# Side-chain chemistry at a nanobody interface with a DUF3225 protein

The site on this DUF3225 domain-containing protein poses a mixed chemical problem. Along one helix, small alanines lie among glutamates and an arginine, while nearby strands and loops add further charges and a tryptophan. A binder has to cover the nonpolar surface without burying charged groups that lack partners.

Target sequence: MEEFDRASVEAEIRAEFEAYEAALGANDVERLTGFFWEDPRAARLSPGGGLYGHDQIAGFRKARDVSDIARELSEVRITAFSADFGTATCEYRRLGSGRRGAQSQVWMRRPEGWRIVSAHVSLDA

Starting nanobody (VHH) sequence: QVQLVESGGGLVQAGGSLRLSCAASGFTLDDYVTAWFRRAPGKEREFVAAIAWSGGSTFYTDSVKGRFTISRDHAKNTVSLQMNSLRPEDTAVYYCATGRPGSRFSYWGQGTRVTVSA

Modelled complex:
Amino acid sequence: MEEFDRASVEAEIRAEFEAYEAALGANDVERLTGFFWEDPRAARLSPGGGLYGHDQIAGFRKARDVSDIARELSEVRITAFSADFGTATCEYRRLGSGRRGAQSQVWMRRPEGWRIVSAHVSLDA
Amino acid sequence: QVQLVESGGGLVQAGGSLRLSCAASGFTLDDYVTAWFRRAPGKEREFVAAIAWSGGSTFYTDSVKGRFTISRDHAKNTVSLQMNSLRPEDTAVYYCATGRPGSRFSYWGQGTRVTVSA
Repeated sequence: MEEFDRASVEAEIRAEFEAYEAALGANDVERLTGFFWEDPRAARLSPGGGLYGHDQIAGFRKARDVSDIARELSEVRITAFSADFGTATCEYRRLGSGRRGAQSQVWMRRPEGWRIVSAHVSLDA
Repeated sequence: QVQLVESGGGLVQAGGSLRLSCAASGFTLDDYVTAWFRRAPGKEREFVAAIAWSGGSTFYTDSVKGRFTISRDHAKNTVSLQMNSLRPEDTAVYYCATGRPGSRFSYWGQGTRVTVSA
């Protein structure tokens, strides 16, 4: 790997991760969509199937069921692999139902800022 | 004209407390992520604590959790780091840094030295 300021890059990604989680809790659809890379190669996978490309991700956010979106996070880990690339992973529990899940996000620094280029969310039955 | 200045460093005995302050001039901190980093002699700079956006989330490196508290004073345009239960391994030069969400930490202070004696 190239040398880079790992602490600074991880702090940058962590700040974006926290902003994403705040937007999720507030169901701020426009903000949530804006975290994703505006490109047909962006992907968000979930138990209900995959969303491929920014347009599909945007459509999902508008139609999402928000009756049980509040959640408690654990095992939050931010790992930078270069000055422009890292991952954010966590485990979570939905507060309403108690259902548990996990989340991984691949963050890349783009000219427009940090963006999620790939994400996977699991949720137990 | 854009400047961050740290203050509050010094020499303290283990178990003691210090409060660091980071004052911004030429811009407001309200729309920025502000973080404290530290560099001990012979070591790489490491993340300590950060506060995201006005009234926003705080986050800390594990070794300082429960001992350090980051806070923002909007009226004074400052970010502070309250450091309690200090240990010799907290000895470092502490740097304040700020950047817009999604961007690099673009503005860095010159640092303030903290020495914790056994």

All structures and effects described here come from computational prediction, not from measurement. Numbering runs sequentially along each chain instead of following an antibody scheme, and residues belong to the binder unless marked as the target's.

In the starting model, framework residues F37 and F47, V33 of CDR1 and F59 of CDR2 lie against the target helix. R45 forms a salt bridge with target D5, and CDR3 reaches from the helix to the neighbouring strands. Each design is made from, and compared with, the best one so far, called the reference.

## 1. F59K

F59K, in CDR2, is predicted to impair binding severely. In the reference, the phenyl ring rests against target R14, A15 and E18, whereas the lysine variant cannot be placed on the target with confidence. Lysine could in principle pair with the glutamate, but it would also approach the arginine, and it probably covers the alanine less well than a flat ring does. F59 stays.

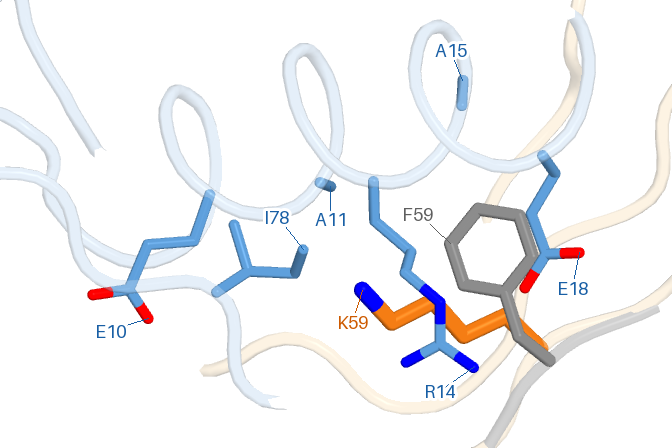
F59K is laid onto the reference pose near target R14, A15 and E18, with the old side chain gray, the new one orange and target residues blue. Only one of the repeated predictions is pictured each time, with dashes for its possible hydrogen bonds; only those that persist from model to model count as bonds in the text.

## 2. S103R

The CDR3 substitution S103R is expected to enhance affinity. Serine only grazes target E12, R109 and W114, while arginine donates a hydrogen bond to the backbone of target P111. The longer side chain seems to reach a carbonyl that serine cannot, and its charge may also suit a loop containing target E112. This design becomes the reference.

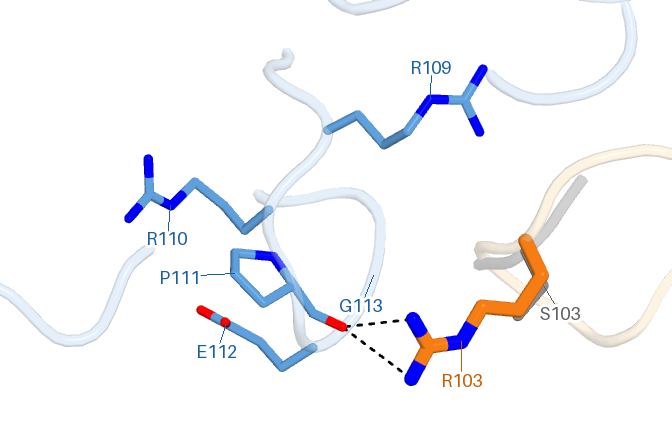
S103R is shown beside target R109, R110, P111, E112 and G113.

## 3. R103E+R104Y+F105R

With R103E+R104Y+F105R, predicted binding is far weaker. In the reference, R103 bonds to target P111, R104 forms a salt bridge with target D84, and F105 lies against target S8, A11 and E12. The variant has no reliable binding geometry. A reversed charge, a removed charge and a lost ring could each contribute, and this design cannot separate them. None is kept.

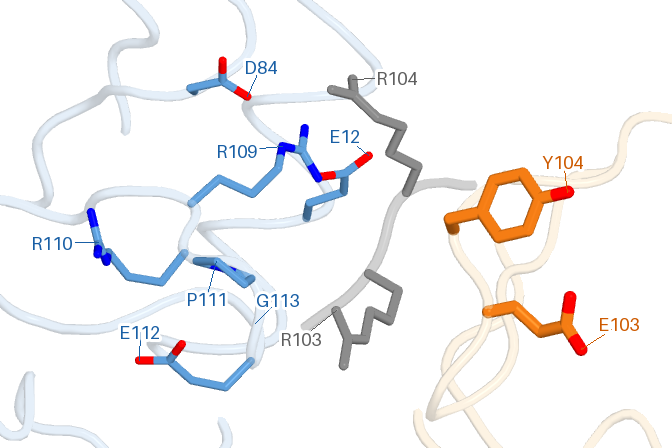
R103E and R104Y are overlaid on the reference pose near target D84, R109, P111 and E112.

## 4. R104T

R104T is expected to reduce affinity sharply. Besides pairing with target D84, this CDR3 arginine lies against target R109 despite their like charges, an arrangement that a nearby carboxylate can make tolerable. Threonine is short, branched and neutral, so it plausibly supplies neither contact, although the modelled complex is too uncertain to confirm this. The reference keeps R104.

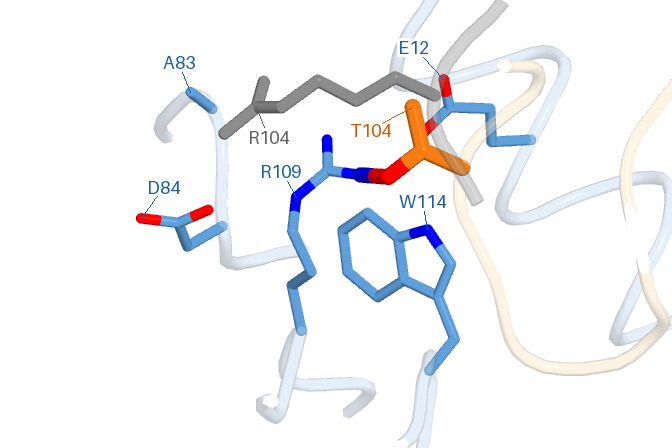
R104T is shown with target E12, D84, R109 and W114.

## 5. R104Q

Predicted binding is also much weaker with R104Q, and no dependable pose emerges. Glutamine retains more of arginine's length and can donate hydrogen bonds, but it cannot form a salt bridge with target D84. Polarity alone appears insufficient here, and any relief of repulsion from target R109 does not make up the loss.

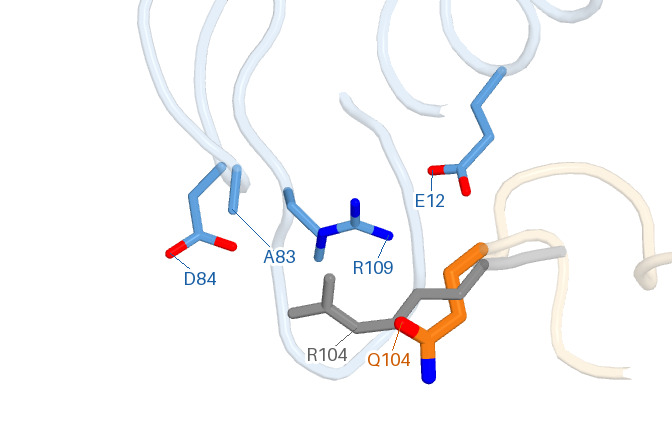
R104Q appears among target E12, A83, D84 and R109.

## 6. R104G

R104G is predicted to impair binding greatly. Glycine leaves no side chain to meet target D84 or R109, and the binder's placement becomes uncertain. If threonine and glutamine simply caused crowding, glycine should relieve it, so the likelier explanation is that arginine contributes something all three lack. Design 2 remains the reference.

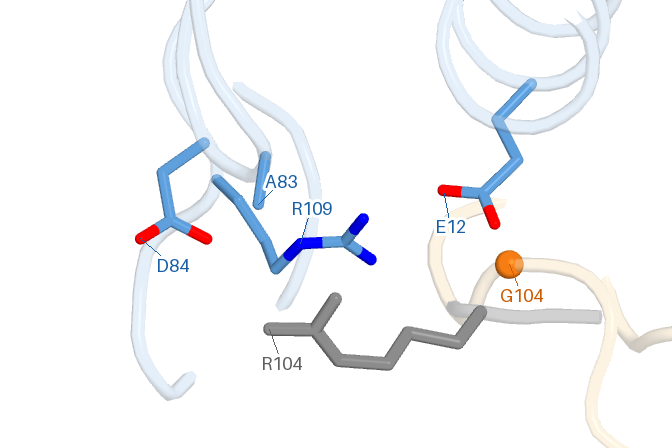
R104G is drawn with target E12, A83, D84 and R109.

## 7. A52G+W53P+G56D

Together, the CDR2 substitutions A52G+W53P+G56D are predicted to improve binding. W53 only brushes target A19 and R31, and proline makes no lasting contact in its place. Positions 52 and 56 have no stable target partner before or after. Elsewhere, a salt bridge between binder E44 and target R6 disappears.

The contacts therefore do not explain the gain. Glycine frees the backbone and proline restricts it, so the loop may take a more suitable shape, but no single substitution can be credited. All three pass into the new reference.

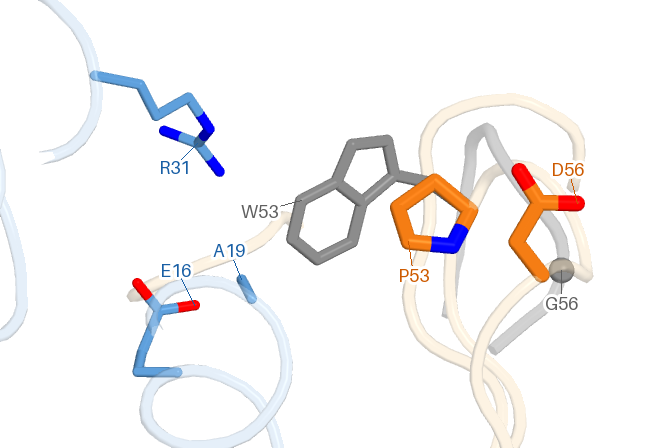
W53P and G56D are shown with target E16, A19 and R31.

## 8. F105N

A large drop in affinity is expected from F105N. In the reference, this CDR3 phenylalanine sits against target A11 and E12, and its backbone hydrogen-bonds to that glutamate. Asparagine could offer the same backbone group, yet the variant finds no convincing pose. This suggests that the ring's nonpolar cover of the helix matters and that a small amide cannot replace it. F105 is retained.

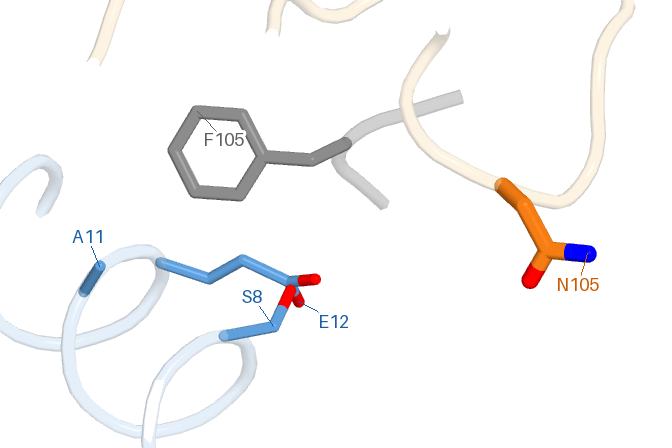
F105N is superimposed on the reference pose beside target S8, A11 and E12.

## 9. G102L

G102L, in CDR3, makes predicted binding far weaker. The glycine backbone forms hydrogen bonds with target E16 and with the backbone of target W114. Such bonding requires a close approach, which a leucine side chain may obstruct, either by crowding or by changing the loop's preferred angles. The variant's structure is too uncertain to say which, and glycine stays.

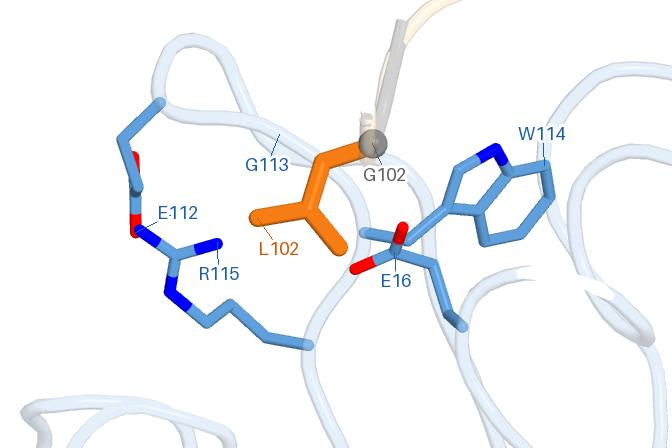
G102L is laid onto the reference pose near target E16, G113, W114 and R115.

## 10. F59E+G102Y+R103H

The combination F59E+G102Y+R103H is expected to reduce affinity greatly. In the reference, F59 covers part of the helix, G102 bonds to target E16 and W114, and R103 now bonds to the backbones of both target P111 and E112 while leaning on the latter.

The variant cannot be positioned reliably. Glutamate may repel target E18, tyrosine may crowd the backbone pairing, and histidine may fall short of the target loop, but their shares are unknown. The reference is unchanged.

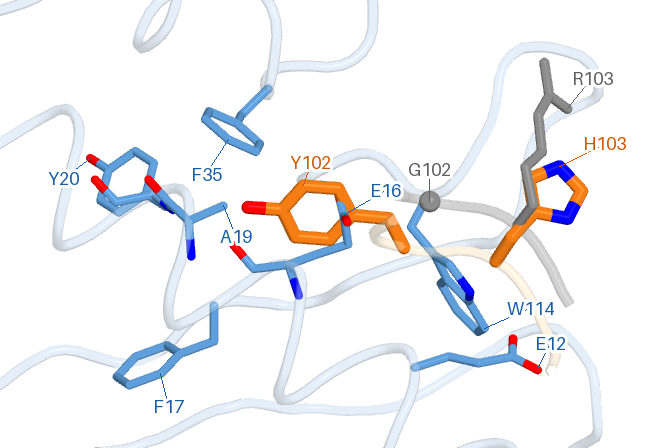
G102Y and R103H are overlaid on the reference pose, with target E12, E16, Y20, F35 and W114.

## 11. R104F

R104F is predicted to impair binding heavily. In the current reference, R104 remains near the like-charged target R109 but no longer shows the salt bridge with target D84. A neutral ring might seem a better neighbour for an arginine, yet it yields no trustworthy complex. The reference's contacts do not account for this. Phenylalanine, threonine, glutamine and glycine all lack a positive charge, so broader attraction to this acidic site is one possible reason. R104 stays.

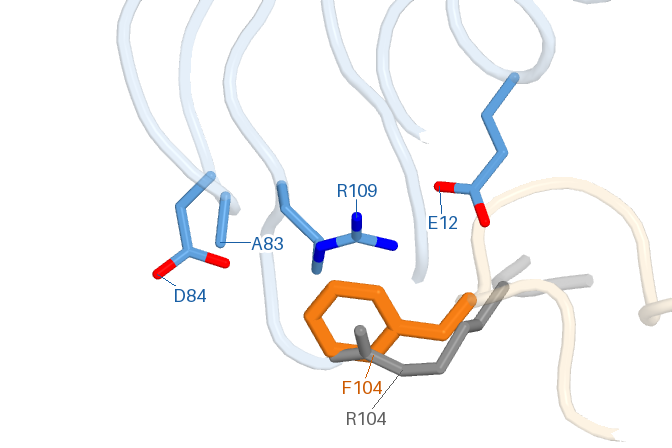
R104F is shown among target E12, A83, D84 and R109.

## 12. G102Y+R103S+R104T

Predicted binding is much weaker for G102Y+R103S+R104T, which has no well-defined pose. It adds bulk where G102 meets target W114, removes the arginine that reaches target P111 and E112, and shortens the side chain beside target R109. Serine at 103 and threonine at 104 each fare worse than arginine in earlier comparisons, so tyrosine cannot be singled out. The design is set aside.

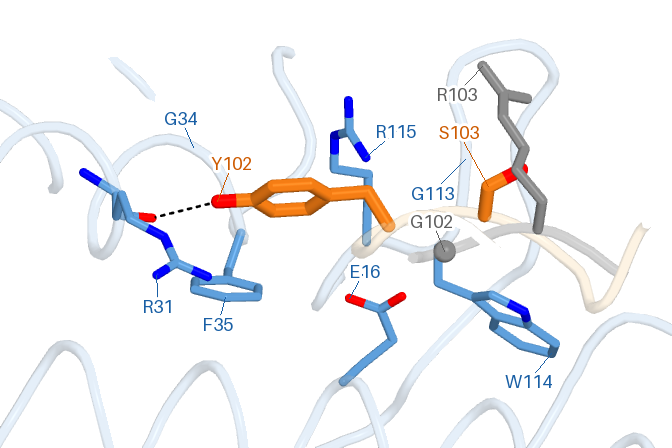
G102Y and R103S appear with target E16, R31, F35 and W114.

## 13. D56G

D56G, which returns this CDR2 position to glycine, is expected to enhance affinity. Neither residue holds a steady contact with the target, so direct interactions offer no explanation. Removing a negative charge may ease the approach to an acidic surface, or glycine may suit the loop's turn. The result also suggests that the gain in design 7 comes from A52G, W53P or both. This design becomes the reference.

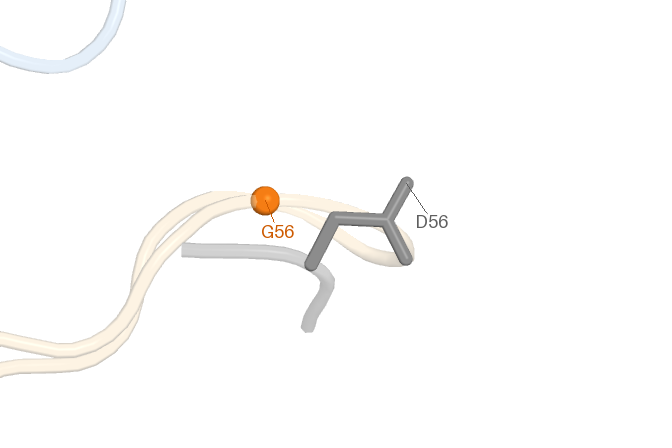
D56G is shown with no target residue close enough to be drawn.

## 14. G102F

With G102F, predicted affinity falls steeply. The reference still has the hydrogen bonds from the G102 backbone to target E16 and W114, while the variant cannot be modelled on the target with any assurance. An aromatic ring thus fares as aliphatic leucine does, which supports the inference that this position has little room for a side chain. G102 is kept.

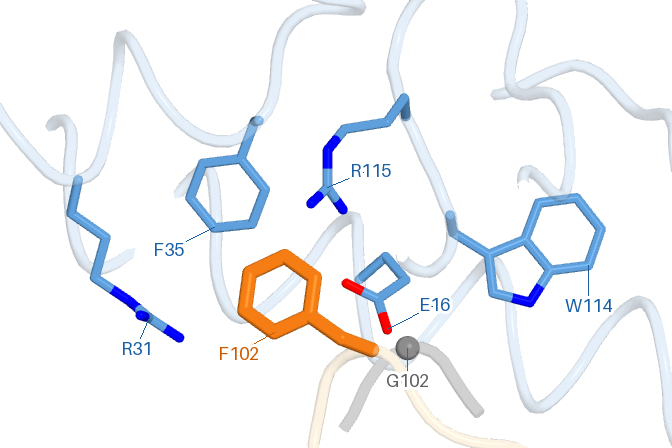
G102F is drawn near target E16, R31, F35, W114 and R115.

## 15. G99R+P101G+R103G

In CDR3, G99R+P101G+R103G is predicted to impair binding severely. G99 has no consistent target contact and P101 only skims target E16, whereas R103 bonds to target P111 and E112. The variant's placement is unresolved. Net charge is preserved, so charge alone is apparently not enough. Lost hydrogen bonds, a looser loop or crowding at 99 could each be responsible, and none of the substitutions is carried forward.

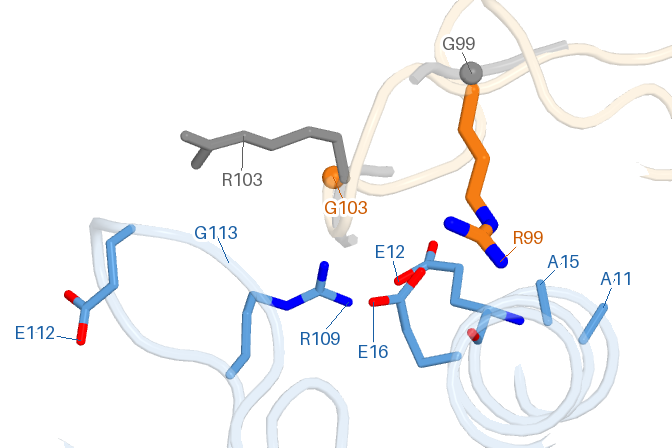
G99R and R103G are laid onto the reference pose near target E12, A15, E16, R109 and E112.

## 16. S57D+P101V+G102N

S57D+P101V+G102N is expected to reduce affinity by a wide margin. In the reference, S57 of CDR2 and P101 lightly touch target E18 and E16, respectively, and G102 makes its backbone hydrogen bonds. No credible pose results for the variant. Aspartate may repel target E18, and valine and asparagine may reshape CDR3. The outcome agrees with the other replacements of G102 without isolating that position. The reference stands.

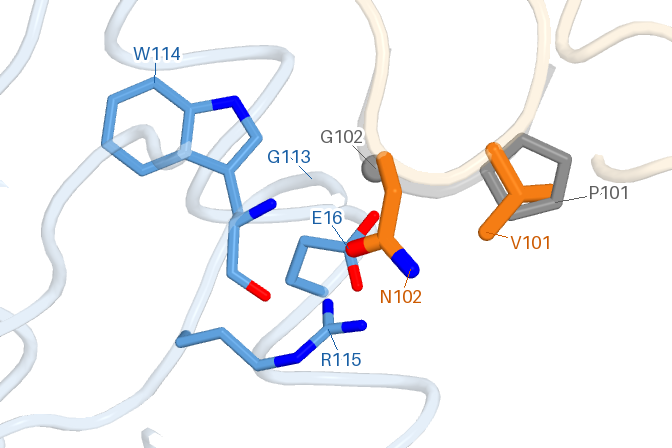
P101V and G102N are shown with target E16, G113, W114 and R115.

## The best design and what the predictions favor

Design 13, which carries A52G+W53P+S103R relative to the start, ranks highest. Its predicted binding is far stronger than that of the starting nanobody, although its interface is modelled with only moderate confidence.

Final sequence: QVQLVESGGGLVQAGGSLRLSCAASGFTLDDYVTAWFRRAPGKEREFVAAIGPSGGSTFYTDSVKGRFTISRDHAKNTVSLQMNSLRPEDTAVYYCATGRPGRRFSYWGQGTRVTVSA

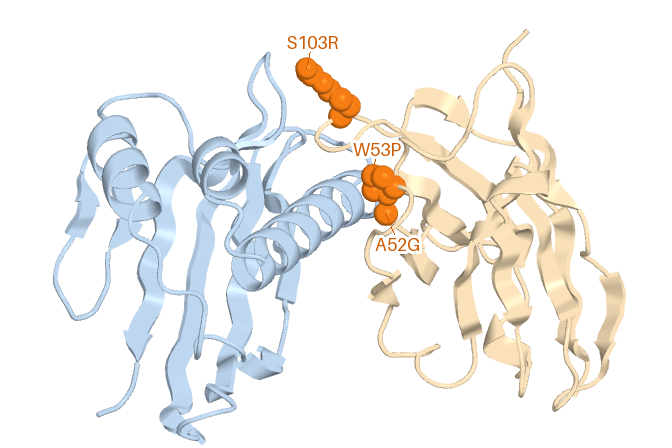
The whole final complex shows the target in pale blue and the binder in pale orange, with side chains that differ from the start as orange spheres.

Along the target helix, the predictions favor nonpolar, mostly aromatic cover: F59 over target R14, A15 and E18, and F105 over target A11 and E12. V33, F37 and F47 extend this surface and R45 pairs with target D5, though these four are not varied here.

In CDR3, they favor glycine at 102 for backbone bonding to target E16 and W114, arginine at 103 to reach the backbone of target P111 and E112, and arginine at 104, even beside target R109. In CDR2, they prefer G52 with P53, and glycine over aspartate at 56, for reasons the contacts leave open.

The changes to avoid, according to these predictions, are replacing the rings at 59 and 105 with polar or charged groups, adding a side chain at 102, and giving up either arginine at 103 or 104.